# Reading a minibinder's interface with an ArsR regulator

The surface this binder covers is mostly helical, a mix of aromatic, aliphatic and charged side chains joined by a stretch of loop. It belongs to an ArsR family DNA-binding transcriptional regulator from Actinomycetota, and the binder is an 88-residue pair of helices.

Target: MVNDPYRALAHPIRRGIVERLAGGSTTVGEATRDFDVSKPAITKHLKVLEEAGVVTRVVDGRTHRLELEMTKLAEPGEWIAAQRTRWERLFDVVGDYLDERKESR

Starting binder: MSKRELLRELFSVIDEIFGLLDEQREARRAMLRQLDAVRAEEEAGADPAEARRKRRAILARQREHDGGIEQKLEELHERAKEINEALQ

The predicted pose of the binder on its target:
Amino acid sequence: MVNDPYRALAHPIRRGIVERLAGGSTTVGEATRDFDVSKPAITKHLKVLEEAGVVTRVVDGRTHRLELEMTKLAEPGEWIAAQRTRWERLFDVVGDYLDERKESR
Amino acid sequence: MSKRELLRELFSVIDEIFGLLDEQREARRAMLRQLDAVRAEEEAGADPAEARRKRRAILARQREHDGGIEQKLEELHERAKEINEALQ
């Protein structure tokens, strides 16, 4: 749940970065140029994409390049399964509460 | 289909996923309000057996609704995987 590729791709700026990488690897500067946000905000967006495994950074000397890495979207639905488990726990808690009240009568 | 078009379709799938999660959250709130209403009726003198049947019906409907949403989420995840494979 910590590094969710679906959540990483839910922001317009991160979508814009990913679209620029559709044609292949670019420099960090090329991928992040001309967004109307601060440089610290861009750095945070890149960190989210890298931690979710959507983008990989490759260092060649002093040049940093970005590439798409989309393999985590192919992983089993662990994130969706976690949502299902959360709902099942809610039903169990409410059901147990109702049965406990019946038993105490 | 171009890579950009595939990515935009992927973004649409992601938006649908989050829309379904919002629907789940709203359905949970509605269920809790319905259960609270049944509790208030019972406190006001309604038949306890009828209150129990109402609570069971509310929980059963919610369980079925959640099952439908979970199935749609699984289908959307599979679609996202298909798009990602095409992006390779």

Structures and effects on binding are all computed, not measured. Each mutant is compared with the parent sequence, the best design so far, and its swaps carry forward only if it takes over that role.

## Helix 1 and the target's N-terminal region

Is swapping isoleucine 14 to phenylalanine and proline 48 to valine a predicted gain, loss or wash?

Result: A large loss. The binder's Ile14 rests against the target's Tyr6 and Leu9, while its Pro48 has no lasting contact. A ring may crowd the Ile14 site, but the mutant cannot be placed reliably enough to tell.

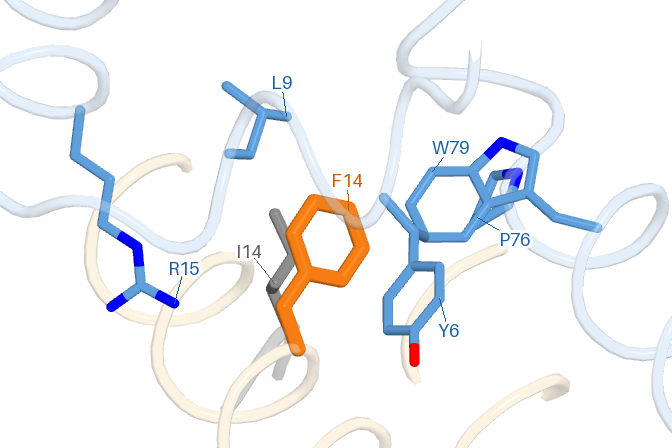
Isoleucine 14 to phenylalanine near the target's Tyr6 and Leu9, with the old side chain gray, the new one orange and target residues blue. Here and below, any dashes link polar atoms that lie close in one sampled model; the description keeps to bonds found in a majority of the models.

Is aspartate 15 to glutamate, with glutamate 42 to asparagine and arginine 55 to glutamate, a predicted downgrade?

Result: Yes, a steep one. In the parent, Asp15 pairs with the target's Arg15, Arg55 lies against the target's Leu98, and Glu42 has no regular partner. The mutant's binding position is uncertain, leaving the cause open.

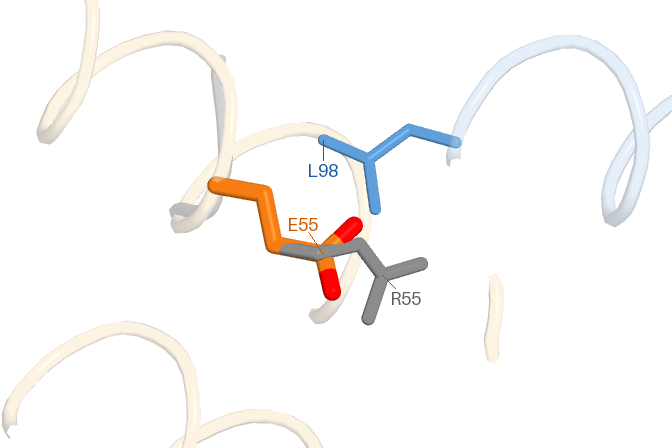
Arginine 55 to glutamate, overlaid on the parent's pose beside the target's Leu98.

Are phenylalanine 11 to lysine, phenylalanine 18 to aspartate and histidine 77 to tryptophan expected to increase affinity?

Result: No, a large decrease is expected. The binder's Phe11 covers the target's Leu9, Arg15 and Glu19, while its Phe18 and His77 both touch the target's Tyr6. No dependable pose emerges, perhaps because charges replace two nonpolar packing groups.

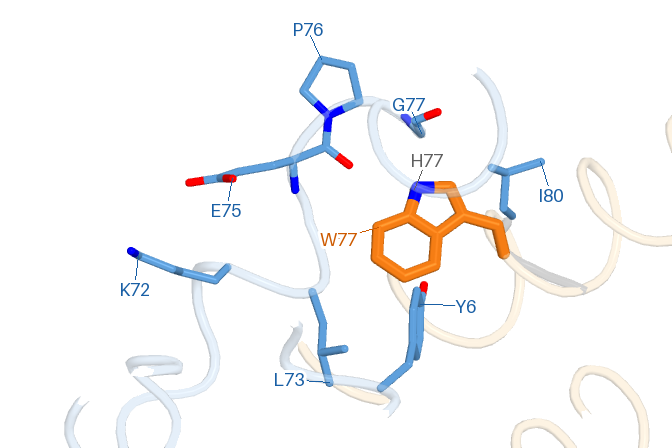
Histidine 77 to tryptophan, overlaid on the parent's pose near the target's Tyr6, Gly77 and Ile80.

## The middle of the interface

Is binding predicted to be better or worse with leucine 21 to methionine, glutamate 70 to tyrosine and lysine 81 to serine?

Result: Neither, it is about the same, so the parent stays. Met21 keeps leucine's contact with the target's Trp79. Tyr70 gives up a salt bridge to the target's Arg84 but packs against it and Trp87, and Ser81 hydrogen-bonds to the target's Leu73 backbone. These trades may cancel.

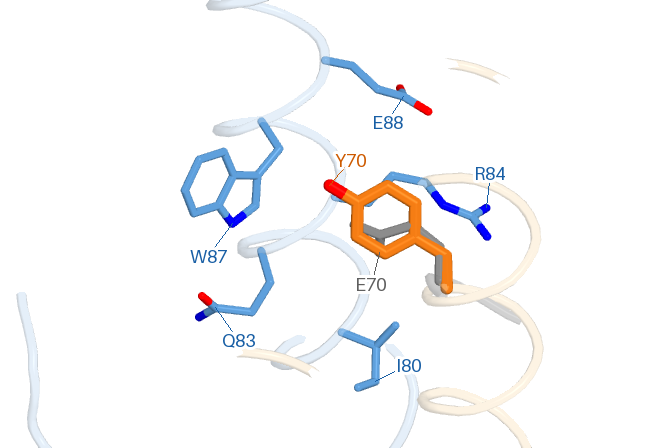
Glutamate 70 to tyrosine beside the target's Arg84 and Trp87.

Gain, loss or wash: what is predicted for phenylalanine 11 to isoleucine, leucine 21 to glutamine and arginine 25 to glycine?

Result: A heavy loss, with no trustworthy pose. The binder gives up its Phe11 ring and puts a polar group where it met the target's Trp79. Its Arg25 only grazes the target's Trp87, but glycine could weaken the helix.

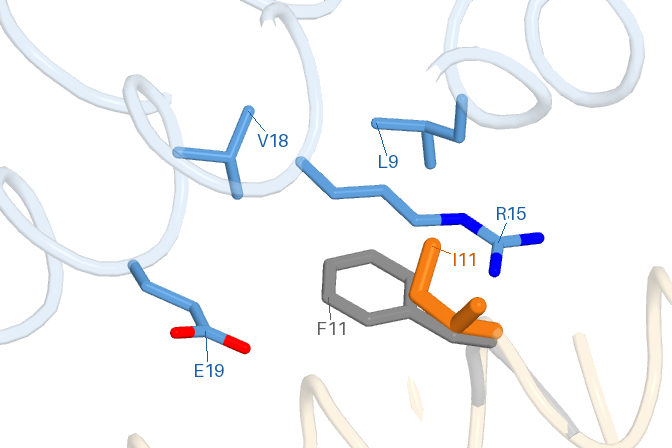
Phenylalanine 11 to isoleucine, overlaid on the parent's pose near the target's Leu9, Arg15, Val18 and Glu19.

Should arginine 28 to tryptophan, aspartate 66 to asparagine and lysine 81 to leucine count as a predicted downgrade?

Result: No, an upgrade, and this mutant becomes the parent sequence. Trp28 keeps arginine's contacts with the target's Trp87 and Leu90 and adds Phe91 and Val94, a nonpolar patch that plausibly suits a broad ring. Asn66 retains the target's Trp87 and Phe91 without carrying a charge, and Leu81 reaches the target's Leu73. Any of the three could contribute.

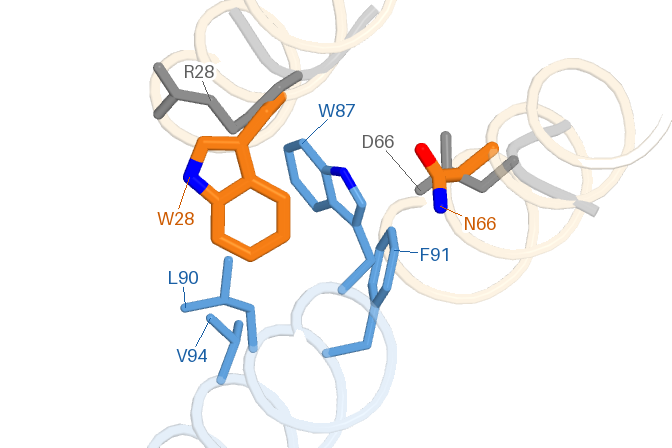
Arginine 28 to tryptophan and aspartate 66 to asparagine, with the target's Trp87, Leu90, Phe91 and Val94.

## Nonpolar patches and their charged borders

Is affinity expected to rise with leucine 7 to methionine, phenylalanine 11 to methionine and arginine 39 to glutamate?

Result: No, it is expected to fall sharply. Met7 adds contacts with the target's Met70 and Leu73, and Glu39 pairs with the target's Arg101. Met11, however, loses the target's Leu9 and a backbone hydrogen bond to Arg15, which may outweigh those additions.

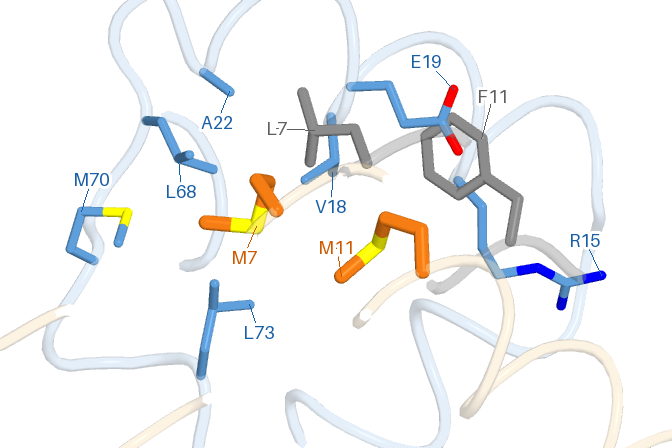
Leucine 7 and phenylalanine 11 to methionine, near the target's Arg15, Val18, Glu19 and Ala22.

Does arginine 39 to glutamate with glutamate 70 to methionine give better or worse predicted binding?

Result: Better, and both swaps carry forward. Where Arg39 had no consistent partner, Glu39 forms salt bridges to the target's Arg101 and Arg105. Met70 lies along the target's Gln83 and Arg84, removing an acid that sat near the target's Glu88. Both changes seem to improve the charge match.

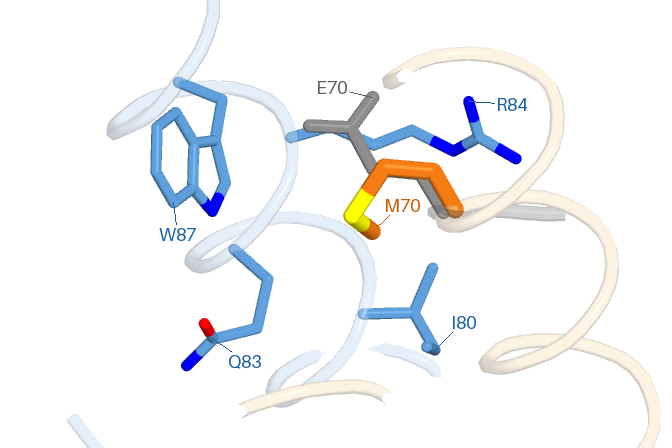
Glutamate 70 to methionine beside the target's Gln83 and Arg84.

Are phenylalanine 11 to valine, arginine 63 to isoleucine and leucine 81 to isoleucine a predicted gain, loss or wash?

Result: A large loss. The small Val11 reaches neither Leu9 nor Arg15 on the target. Ile63 still touches the target's Phe91 but cannot make arginine's hydrogen bond to that backbone or its salt bridge to Asp92. Ile81 shifts from the target's Leu73 to Pro76.

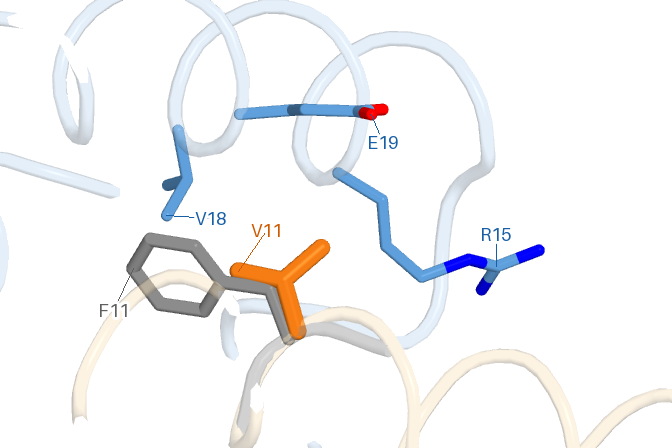
Phenylalanine 11 to valine near the target's Arg15, Val18 and Glu19, with the parent overlaid on the new pose.

Is phenylalanine 18 to leucine, with glutamine 24 to methionine and glutamine 62 to histidine, a predicted step down?

Result: No, essentially a lateral move, and it is not kept. Leu18 meets the same target residues as the ring did: Tyr6, Arg7 and Ala10. Met24 keeps the packing but loses a hydrogen bond to the target's Trp87, and His62 only brushes the target's Phe91.

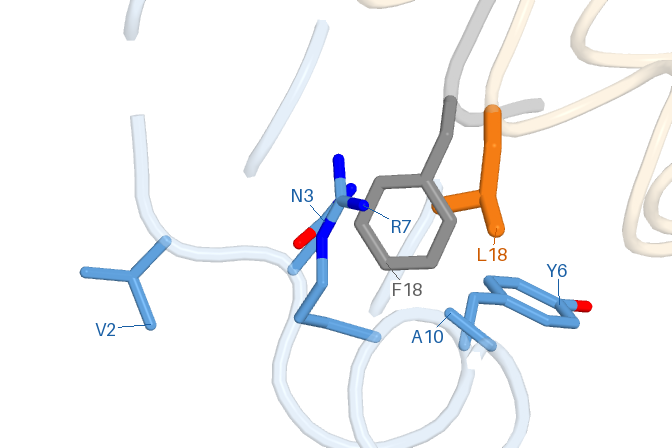
Phenylalanine 18 to leucine beside the target's Tyr6, Arg7 and Ala10.

Is reverting tryptophan 28 to arginine and methionine 70 to glutamate expected to increase affinity?

Result: No, a decrease is expected. Arg28 loses the target's Phe91 and Val94, while Glu70 regains a salt bridge to the target's Arg84 but leaves Gln83. This supports the tryptophan and methionine as a pair, without separating them.

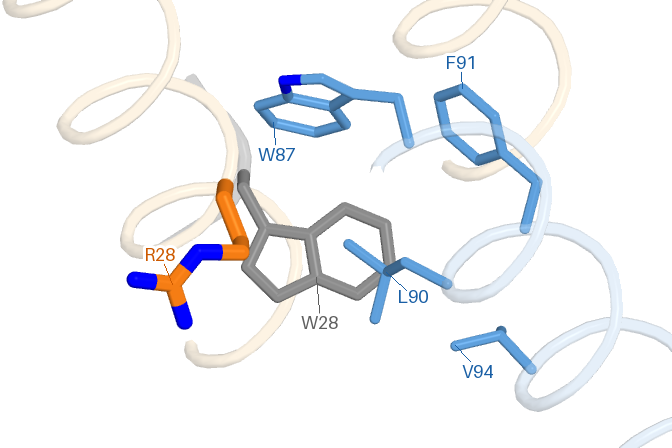
Tryptophan 28 to arginine near the target's Trp87, Leu90, Phe91 and Val94.

Does predicted binding improve or drop with phenylalanine 11 to isoleucine, arginine 52 to glutamate and arginine 55 to leucine?

Result: It drops a long way. Like valine, Ile11 touches the target's Val18 and Glu19 but misses Leu9 and Arg15. Glu52 loosens the contact with the target's Lys102. Leu55 keeps the target's Leu98 and removes a positive charge near Arg101 and Arg105, so suspicion falls more on the missing ring.

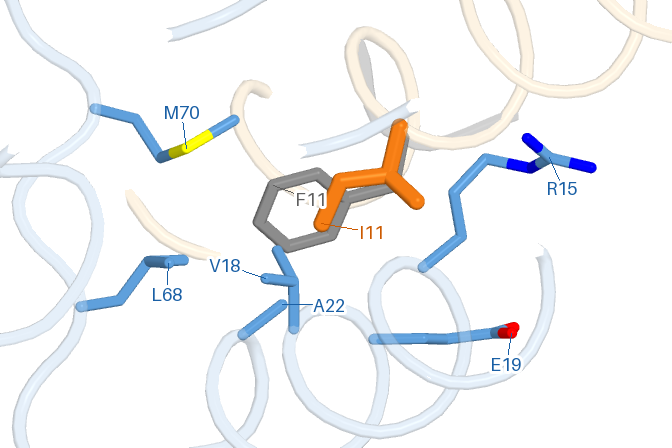
Phenylalanine 11 to isoleucine near the target's Arg15, Val18 and Glu19, with the parent overlaid on the new pose.

## The binder's termini and the target's loop

Are arginine 4 to histidine, aspartate 15 to asparagine and asparagine 84 to tryptophan predicted to be a gain, loss or wash?

Result: A large loss. The uncharged Asn15 drops the salt bridge to the target's Arg15. Trp84 still lies against the target's Met70 and Leu73 but loses the hydrogen bond to the Met70 backbone. His4 gives up only a glancing contact, so the two lost polar links are likelier causes.

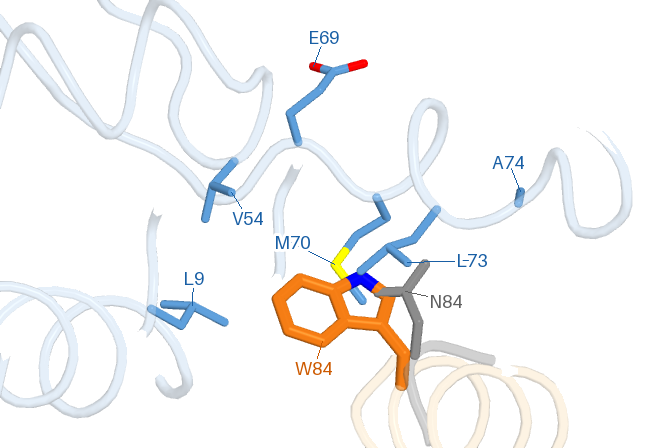
Asparagine 84 to tryptophan beside the target's Met70 and Leu73.

Would isoleucine 14 to leucine, alanine 80 to isoleucine and glutamine 88 to arginine be a predicted downgrade?

Result: Yes. Leu14 still meets the target's Tyr6 and Leu9, Ile80 still meets that tyrosine, and Arg88 loses only faint contacts with the target's loop. These contacts do not explain the decline.

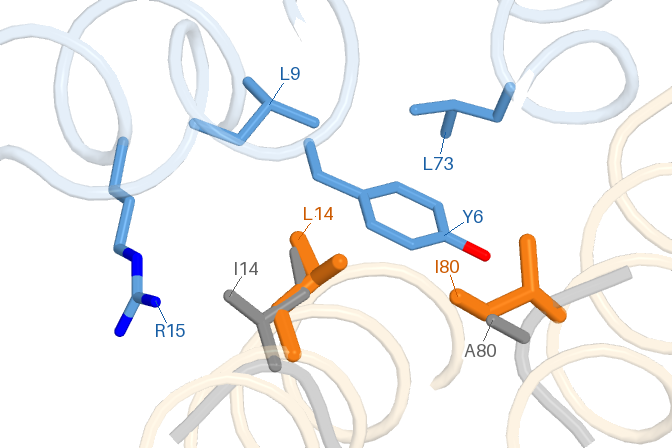
Isoleucine 14 to leucine and alanine 80 to isoleucine, near the target's Tyr6 and Leu9.

Are arginine 4 to leucine, phenylalanine 18 to leucine and asparagine 84 to glutamate expected to raise affinity?

Result: Yes, an increase is expected, making this the parent sequence. Leu4 settles against the target's Glu19 and Ala22, where arginine only skimmed the alanine. Glu84 moves the hydrogen bond from the target's Met70 backbone to that of Leu73. Leu18 again preserves the ring's contacts, hinting that the benefit lies with the other swaps.

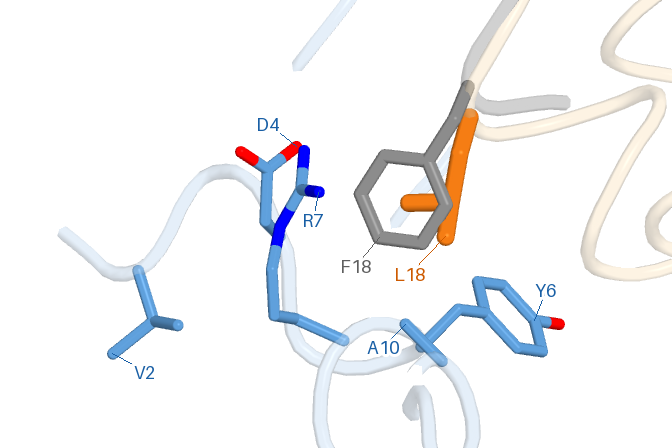
Phenylalanine 18 to leucine with the target's Asp4, Tyr6, Arg7 and Ala10.

## Along the two helices

Is predicted binding better or worse with isoleucine 17 to phenylalanine, glutamate 39 to methionine and alanine 80 to glycine?

Result: Worse. Phe17 extends from the target's Tyr6 to Trp79 and Ile80, but Met39 forfeits the salt bridge to the target's Arg101. Gly80 hardly reaches the target's Tyr6 and may loosen the binder's helix.

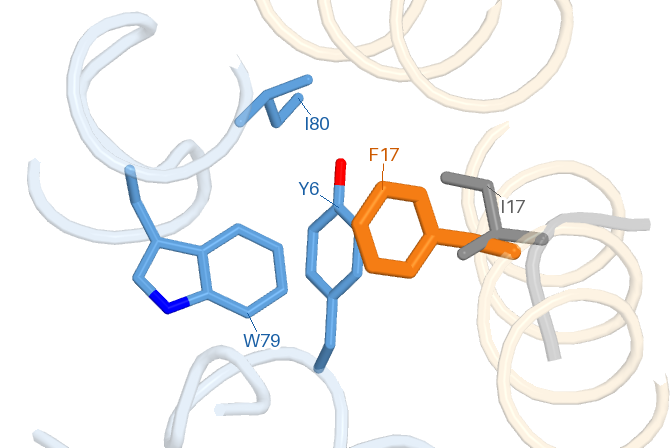
Isoleucine 17 to phenylalanine beside the target's Tyr6, Trp79 and Ile80.

What is the prediction for arginine 25 to lysine, arginine 63 to glutamate and leucine 87 to methionine: gain, loss or wash?

Result: A loss. Lys25 no longer sits near the target's like-charged Arg7, and Met87 keeps its contact with the target's Met70. Glu63 is the likelier problem, losing both the hydrogen bond to the target's Phe91 backbone and the salt bridge to Asp92.

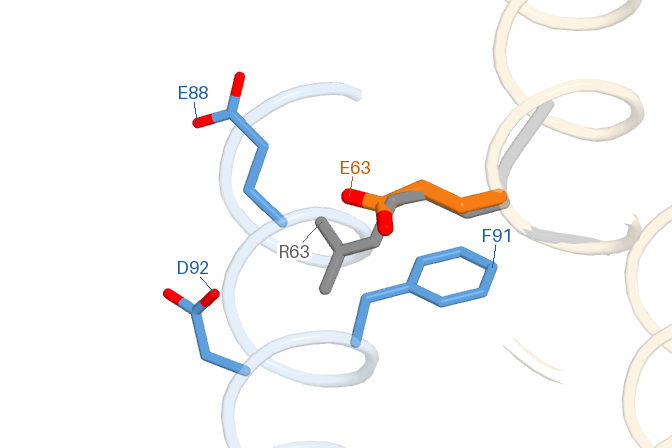
Arginine 63 to glutamate near the target's Glu88, Phe91 and Asp92.

## What this target wants

The best design carries Leu4, Leu18, Trp28, Glu39, Asn66, Met70, Leu81 and Glu84. It is predicted to bind far better than the starting design, with a confidently modelled interface.

Final binder: MSKLELLRELFSVIDEILGLLDEQREAWRAMLRQLDAVEAEEEAGADPAEARRKRRAILARQREHNGGIMQKLEELHERALEIEEALQ

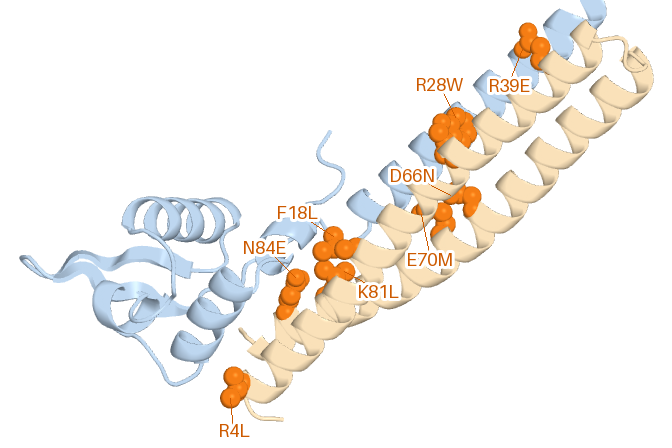
The final complex, with the target pale blue, the binder pale orange and side chains changed from the start as orange spheres.

Since swaps always come in groups, each positional preference is an inference. The predictions most consistently favor the binder's Phe11, spanning the target's Leu9, Arg15, Val18 and Glu19: every mutant replacing it fares far worse. They also favor tryptophan at binder position 28 over the target's Trp87 and Phe91 patch, methionine at 70, and leucine at 4 and 81. Around the target's Tyr6, the binder's Ile14 and Ala80 look best left alone, while position 18 accepts phenylalanine or leucine.

Among polar contacts, the predictions favor the binder's Asp15 facing the target's Arg15, Glu39 facing Arg101, and Arg63 facing Asp92, plus a side chain at 84 that can hydrogen-bond to the target's loop backbone. They argue against breaking those pairings, charging the binder's nonpolar positions 11 and 18, or putting glycine into its helices.